# A Helical Minibinder Against an HPt Domain

The target is an HPt domain-containing protein from Bacillota; HPt domains pass phosphoryl groups along bacterial signalling pathways. The binder is a 78-residue minibinder. Every structure and binding outcome below is a computed estimate, still awaiting experimental confirmation.

Target sequence: MLEVFYRKVGGDYSNVLYRLENDETILLFLEKFLREDSYQNFLMKYAAHEEKEAYRCIHTLKGVSLNLGFGDLSRISEEIVNEFRAGFPELTVDQFAVLERRYNTVIEGIREVLQKSY

Starting design: QERRKRERIRRIAEEAIKAAENTADLNEDIEDVLSFINFVLDLLEALKKRSDAEYNEELDKAIERLKRFKEEVKKRAQ

Computed backbone of the complex, before any changes:
Amino acid sequence: MLEVFYRKVGGDYSNVLYRLENDETILLFLEKFLREDSYQNFLMKYAAHEEKEAYRCIHTLKGVSLNLGFGDLSRISEEIVNEFRAGFPELTVDQFAVLERRYNTVIEGIREVLQKSY
Amino acid sequence: QERRKRERIRRIAEEAIKAAENTADLNEDIEDVLSFINFVLDLLEALKKRSDAEYNEELDKAIERLKRFKEEVKKRAQ
């Protein structure tokens, strides 16, 4: 159920529905997000101290999350994006834990929704 | 059945473009707009890869339209 999914990810189902018109289109965007690489690429680029690439990856994750209605994931992504404004940031273990948890909540939620085709 | 599939693909492409264009109106951060436009372009390319060749023309038109819109957004940021 998309309504339950959006509550779990801190989003607003009515707003997403207004933007994307119907559930079928929403589900296609959600399916595409399962193949989105910006989270994994951010982790790799950050660990490699590739500042410009790490910034691009987390900003991509923020923008996509925002527009798909993953409010919680978008907010932690934005926090991290803002940290890059002062140079390469020393992100905390807690920031990474929150990012990971919110990303996994989205991924697991999408898989549940797609698996429950009835 | 063939008409229904063709109409569905055309509708999905149009809705995806509208979503991307709405991003430019709803977001002030240009990088958020460009990130979502690229995401939608990747969706359209994936649909093209999965669809029959007969639907590729509609998807190519959608992709071209969205690429032109992306360039307009980039120019606005200058």

The starting design lays two helices, joined by a loop, against helices of the target. In the middle, binder F36, F39, V40 and L43 on helix 2 and A19 on helix 1 meet a greasy patch built around target F29, with L68 and V64 nearby. Charged residues ring this patch. On binder helix 1, R8 and R11 form salt bridges with target E24. Near the loop, binder D29 and D32 pair with target K62, and binder T23 and N27 hydrogen-bond to target N67. At the far end of helix 2, binder R50 pairs with target E31.

Each design below is compared with the incumbent, the best design so far. The starting design is the first incumbent.

## The loop and the start of helix 2

The first mutation is N27->D, in the binder's loop. The N27->D variant shows poorer predicted binding, and the incumbent stays. N27 hydrogen-bonds to target N67; D27 has only marginal contact with target N67 and L66. Binder E31 gains a hydrogen bond to target H59, but this does not make up the loss. A likely reason is that the neutral amide suits N67 better than a carboxylate does.

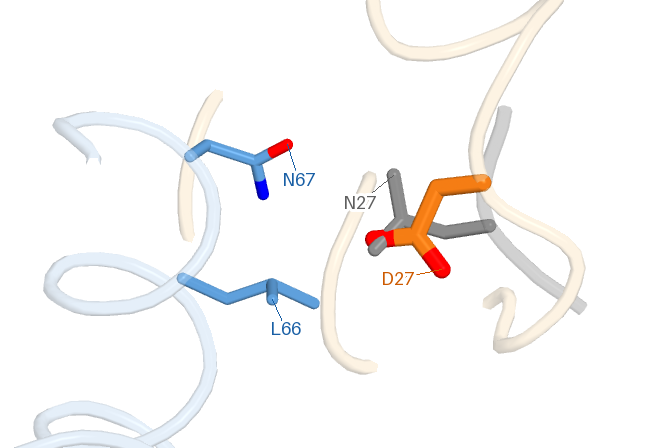
Close-up of N27->D, with the old side chain in gray, the new one in orange, and target residues L66 and N67 in blue. In every panel, a dashed line is a polar contact in that particular model; the text counts only contacts that most of the models share.

The next design places a lysine at the same position, N27->K. As for N27->K, the binder ends up binding worse by prediction, so the incumbent is kept. K27 finds no lasting partner on the target, and the hydrogen bond to target N67 is gone. Lysine is longer and charged, and probably cannot replace the compact amide here.

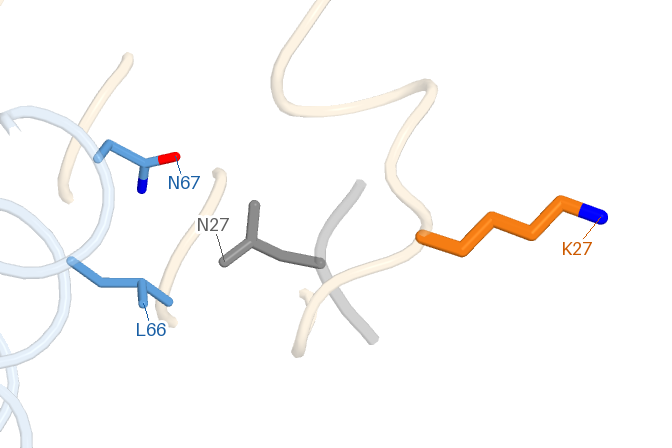
Close-up of N27->K, with target residues L66 and N67.

D32->V changes a residue on binder helix 2. It seems that D32->V, when placed in the incumbent, is unfavorable to predicted binding; the incumbent remains. D32 hydrogen-bonds to target H59, forms a salt bridge with target K62 and rests against K62 and G63. V32 keeps only the contact with G63. Valine carries no charge to answer the lysine, which plausibly explains the result.

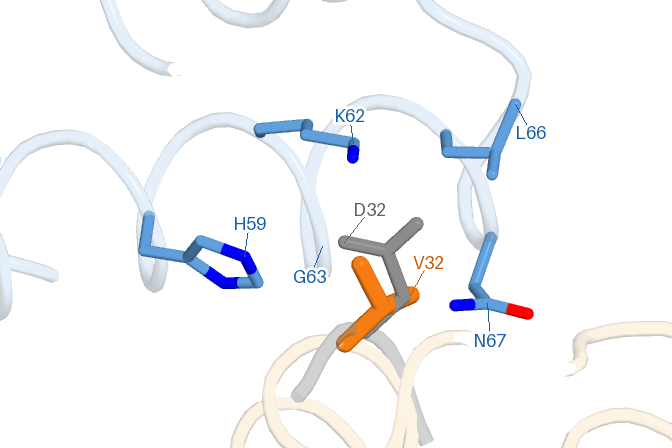
Close-up of D32->V, with target residues H59, K62, G63, L66 and N67.

## The greasy center and its charged rim

The next design combines four mutations, A19->E/D29->T/E31->Y/F39->L. This variant shows far poorer predicted binding, and the incumbent stands. In the incumbent, A19 and F39 touch target F29, D29 pairs with target K62, and E31 lies against target H59. The model gives no trustworthy placement for the new binder, so its contacts cannot be read, and the loss cannot be assigned to any one mutation.

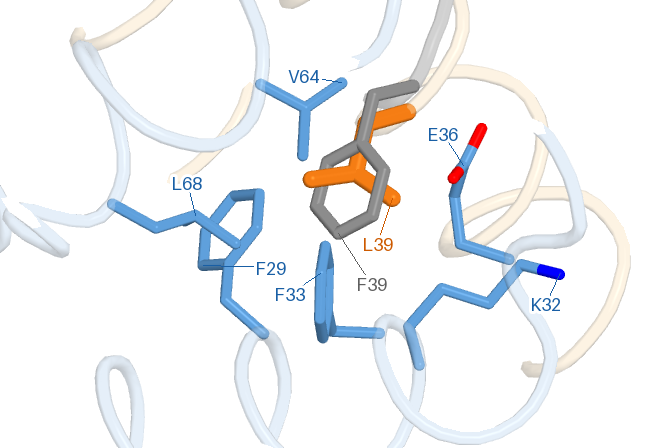
Close-up of the F39->L change in the four-mutation design, with target residues F29, K32, F33, E36, V64 and L68.

L43->R puts a charge on the central face of helix 2. As for L43->R, the binder ends up binding far worse by prediction, and the incumbent is unchanged. L43 covers target F29 and K32. R43 pairs with target E31 and still touches K32, but it loses F29, as does binder A19. The new salt bridge probably does not repay the loss of a nonpolar side chain from a greasy patch.

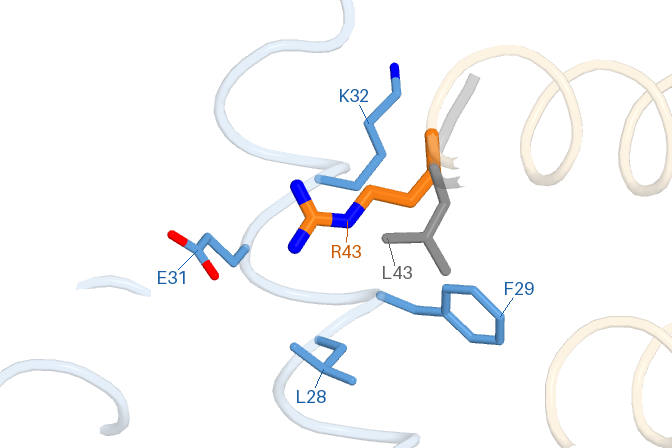
Close-up of L43->R, with target residues L28, F29, E31 and K32.

F39->L now appears by itself. It seems that F39->L, when placed in the incumbent, is unfavorable to predicted binding, so the design is not carried forward. F39 reaches target F29, K32, F33, E36, V64 and L68, while L39 reaches only F29 and L68. Leucine is still nonpolar, but it is smaller and lacks the aromatic ring, so it likely fills the site less well. The loss is plain, though less severe than that of the four-mutation design.

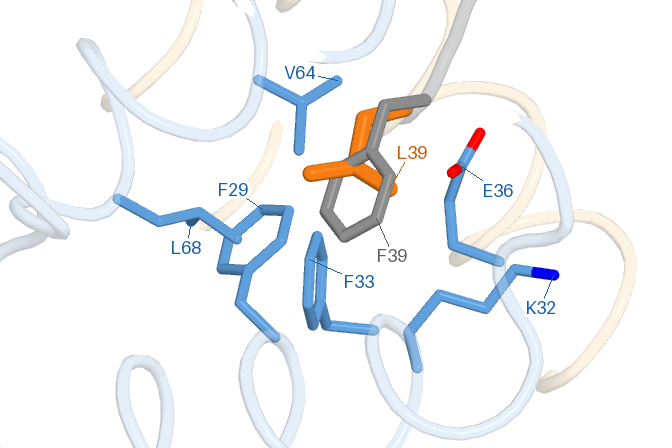
Close-up of F39->L, with target residues F29, K32, F33, E36, V64 and L68.

The next design changes both helices, E15->N/E31->K. This variant shows better predicted binding and becomes the incumbent. E15 touches target E21 and hydrogen-bonds to target N22 and T25; N15 has only loose contact with all three. K31 still lies against target H59, as E31 did. Removing an acid from beside target E21 may help, but the two mutations came together and neither can claim the gain.

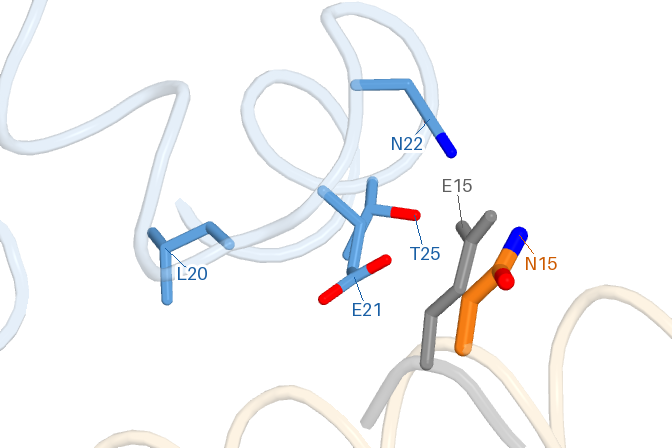
Close-up of E15->N, with target residues L20, E21, N22 and T25.

A46->E sits further along helix 2. As for A46->E, the binder ends up binding better by prediction, and this design is the new incumbent. A46 has no lasting contact with the target. E46 forms salt bridges with target K32 and R35 and lies along K32. An acid facing two basic residues is a natural match of charge.

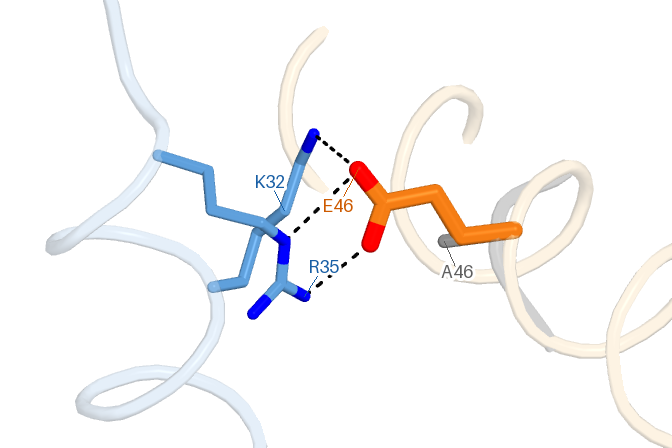
Close-up of A46->E, with target residues K32 and R35.

## Helix 3, and both helices revisited

Y55->D lies on binder helix 3. It seems that Y55->D, when placed in the incumbent, is inconsequential for predicted binding, and the incumbent stays. Neither Y55 nor D55 has a lasting contact with the target, which fits the flat result.

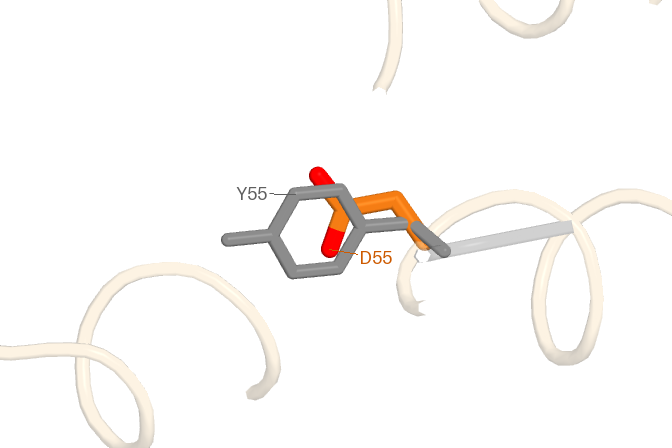
Close-up of Y55->D, with no target residue close enough to be drawn.

The next design carries A16->V/V33->H/F39->E/D42->Y. This variant shows far poorer predicted binding, and the incumbent is retained. V16 still touches target F29, H33 has no lasting contact, and Y42 now lies against target K32. E39 gains a salt bridge with K32 but gives up target F29, F33, V64 and L68, and its charge sits close to that of target E36. Losing the aromatic ring is a plausible cause, though the four mutations are not separated.

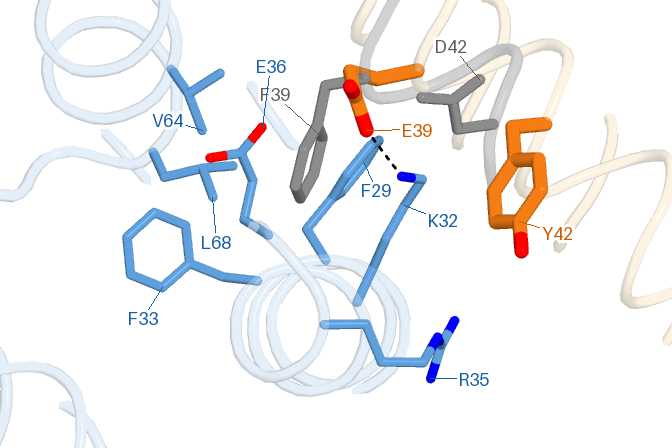
Close-up of F39->E and D42->Y, with target residues F29, K32, F33, R35, E36, V64 and L68.

Another four-mutation design follows, R11->H/A19->E/L26->R/D29->K. As for this combination, the binder ends up binding worse by prediction, and the incumbent holds. R11 gives up its salt bridge with target E24, D29 its salt bridge with target K62, and L26 its contacts with target Y18 and R19. E19 leaves target L20 and F29 for R19. The whole binder also shifts, and binder K5 and R8 form new salt bridges with target E24 and E21. With so much moving at once, no single cause can be named.

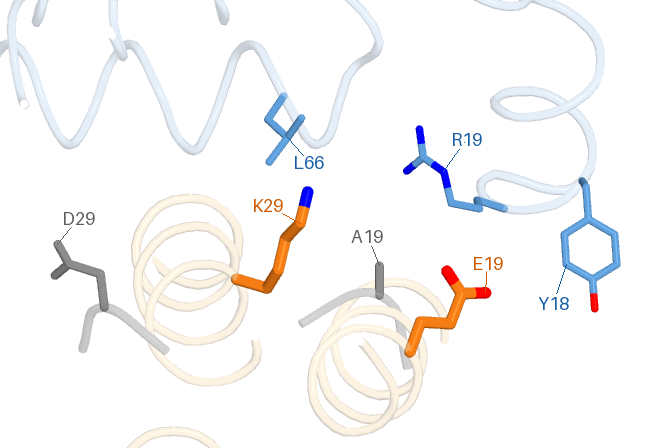
Close-up of A19->E and D29->K, with the old binder laid onto the new pose and target residues Y18, R19 and L66.

## Helix 1 and its neighbors

T23->S is a small change near the end of helix 1. It seems that T23->S, when placed in the incumbent, is favorable to predicted binding, and the design becomes the incumbent. T23 rests against target N67, whereas S23 hydrogen-bonds to it. Serine keeps the hydroxyl and drops a methyl group, which may ease the approach. Two contacts elsewhere, binder N22 with target R19 and binder L26 with target Y18, disappear.

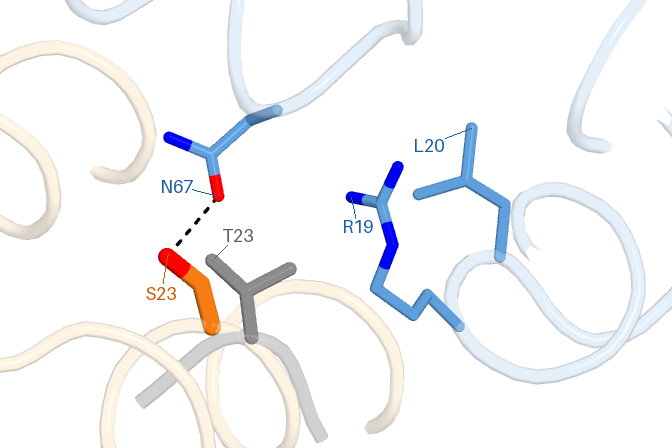
Close-up of T23->S, with target residues R19, L20 and N67.

The next design combines A16->L/S35->D/E57->K/K61->E. This variant shows better predicted binding and is the new incumbent. L16 touches target F29, as A16 did, with a larger nonpolar side chain. S35 rests on target G63; D35 also contacts target H59 and hydrogen-bonds to it. K57 and E61, on helix 3, do not touch the target, and nor did the residues they replace. The contacts point to positions 16 and 35, but the credit stays shared.

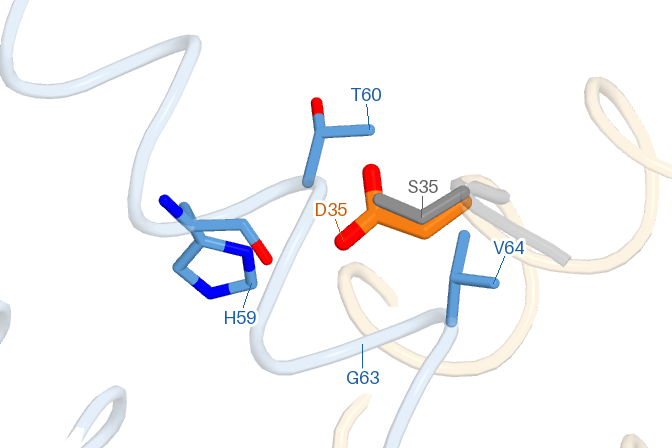
Close-up of S35->D, with target residues H59, T60, G63 and V64.

R10->V is on helix 1. As for R10->V, the binder ends up binding about as well as before by prediction, and the incumbent stays. Neither side chain contacts the target, so little change is unsurprising.

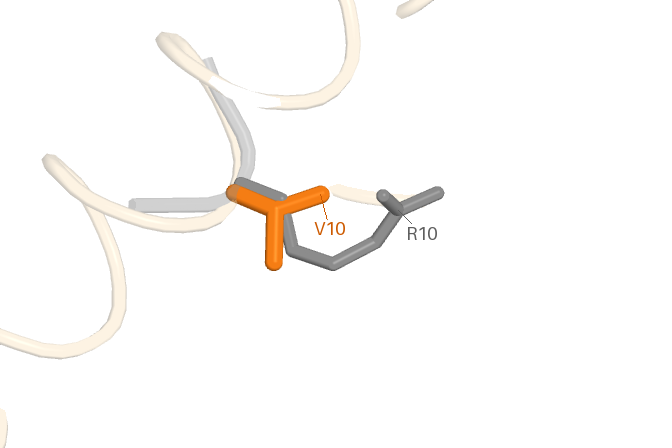
Close-up of R10->V, with no target residue close enough to be drawn.

## Helix 2 once more

D32->E keeps the acid but lengthens the side chain. It seems that D32->E, when placed in the incumbent, is unfavorable to predicted binding, so the incumbent remains. E32 keeps the salt bridge with target K62, the contact with target G63 and the hydrogen bond from its own backbone to target N67. Only the contact with target L66 is lost. The extra length may fit less well, but the contacts explain little of the drop.

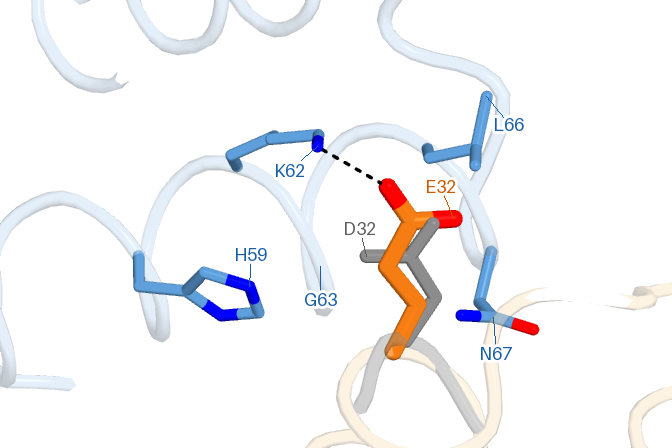
Close-up of D32->E, with target residues H59, K62, G63, L66 and N67.

F36->A cuts back an aromatic residue at the center. The F36->A variant shows far poorer predicted binding, and the incumbent is kept. F36 covers target L20, F29, N67 and L68; A36 touches only N67. Alanine is probably too small to fill the space the ring leaves. Binder E46 also loses its salt bridge with target K32.

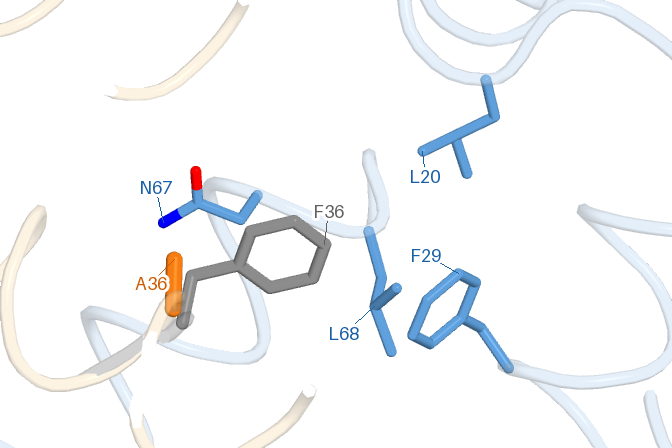
Close-up of F36->A, with target residues L20, F29, N67 and L68.

I30->G falls at the start of helix 2. As for I30->G, the binder ends up binding worse by prediction, and the incumbent stands. Neither residue touches the target, though binder D32 loses its contact with the side of target K62. Glycine tends to loosen helices, so the harm may lie within the binder itself.

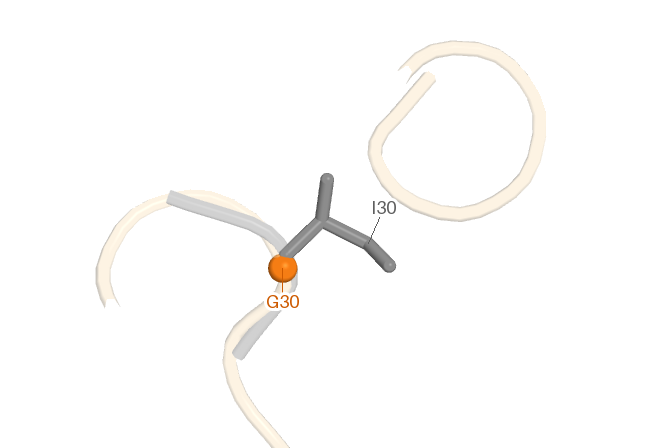
Close-up of I30->G, with no target residue close enough to be drawn.

N15->K returns to helix 1. It seems that N15->K, when placed in the incumbent, is inconsequential for predicted binding, and the incumbent is unchanged. N15 touches target T25, while K15 forms a salt bridge with target E21. The new pairing looks sensible on charge, yet it brings no predicted gain, and the contacts do not say why.

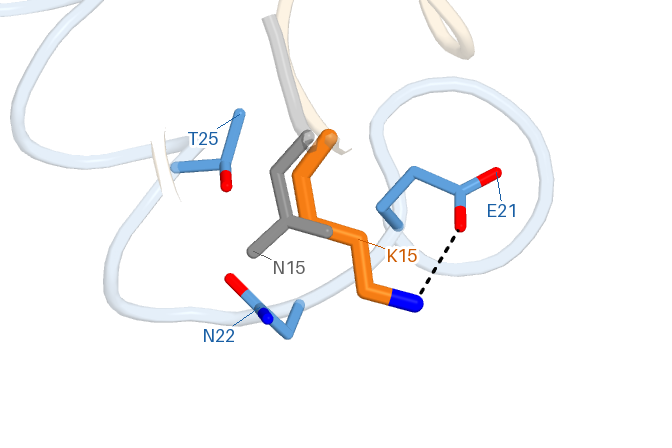
Close-up of N15->K, with target residues E21, N22 and T25.

The overall best is therefore the design that brought in A16->L/S35->D/E57->K/K61->E, on top of E15->N/E31->K, A46->E and T23->S. Its predicted binding is far better than that of the starting design.

Final design: QERRKRERIRRIAENLIKAAENSADLNEDIKDVLDFINFVLDLLEELKKRSDAEYNKELDEAIERLKRFKEEVKKRAQ

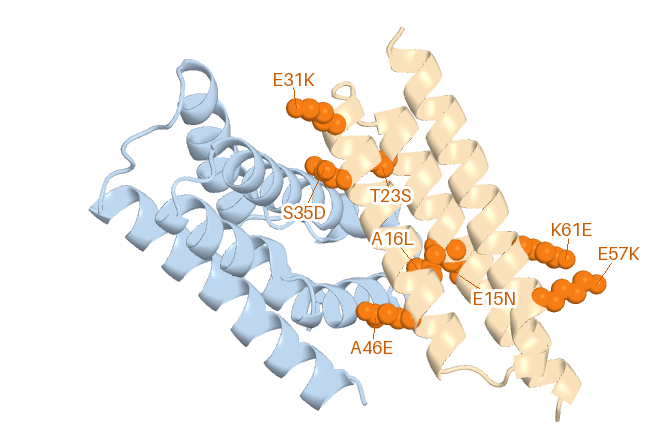
The whole final complex, with the target in pale blue, the binder in pale orange, and the side chains that differ from the starting design as orange spheres.

## What this target wants from a binder

The predictions favor a large nonpolar center facing target F29 and L68. Binder positions 36 and 39 call for phenylalanine: alanine at 36 costs a great deal, and leucine at 39 is worse. Position 43 wants leucine rather than a charged arginine. Leucine at 16 fits the same patch, but its benefit was never isolated.

Around that center, charge should oppose charge. Glutamate at 46 suits target K32 and R35. Aspartate at 32 suits target K62, and its size seems to matter as well, since glutamate and valine both do worse. Aspartate at 35, near target H59, belongs to a favorable combination but is unproven alone. The same holds for lysine at 31.

Near target N67, the predictions favor a small polar side chain: asparagine at 27, not aspartate or lysine, and serine at 23 over threonine. At 15, asparagine and lysine perform alike.

What to avoid is trading central nonpolar contacts for a new salt bridge. Glutamate at 19 and the loss of aspartate at 29 also merit caution, although they appear only in losing combinations. Positions that do not touch the target are not all free to change: 10 and 55 tolerate the swaps tried, but glycine at 30 does not come without cost.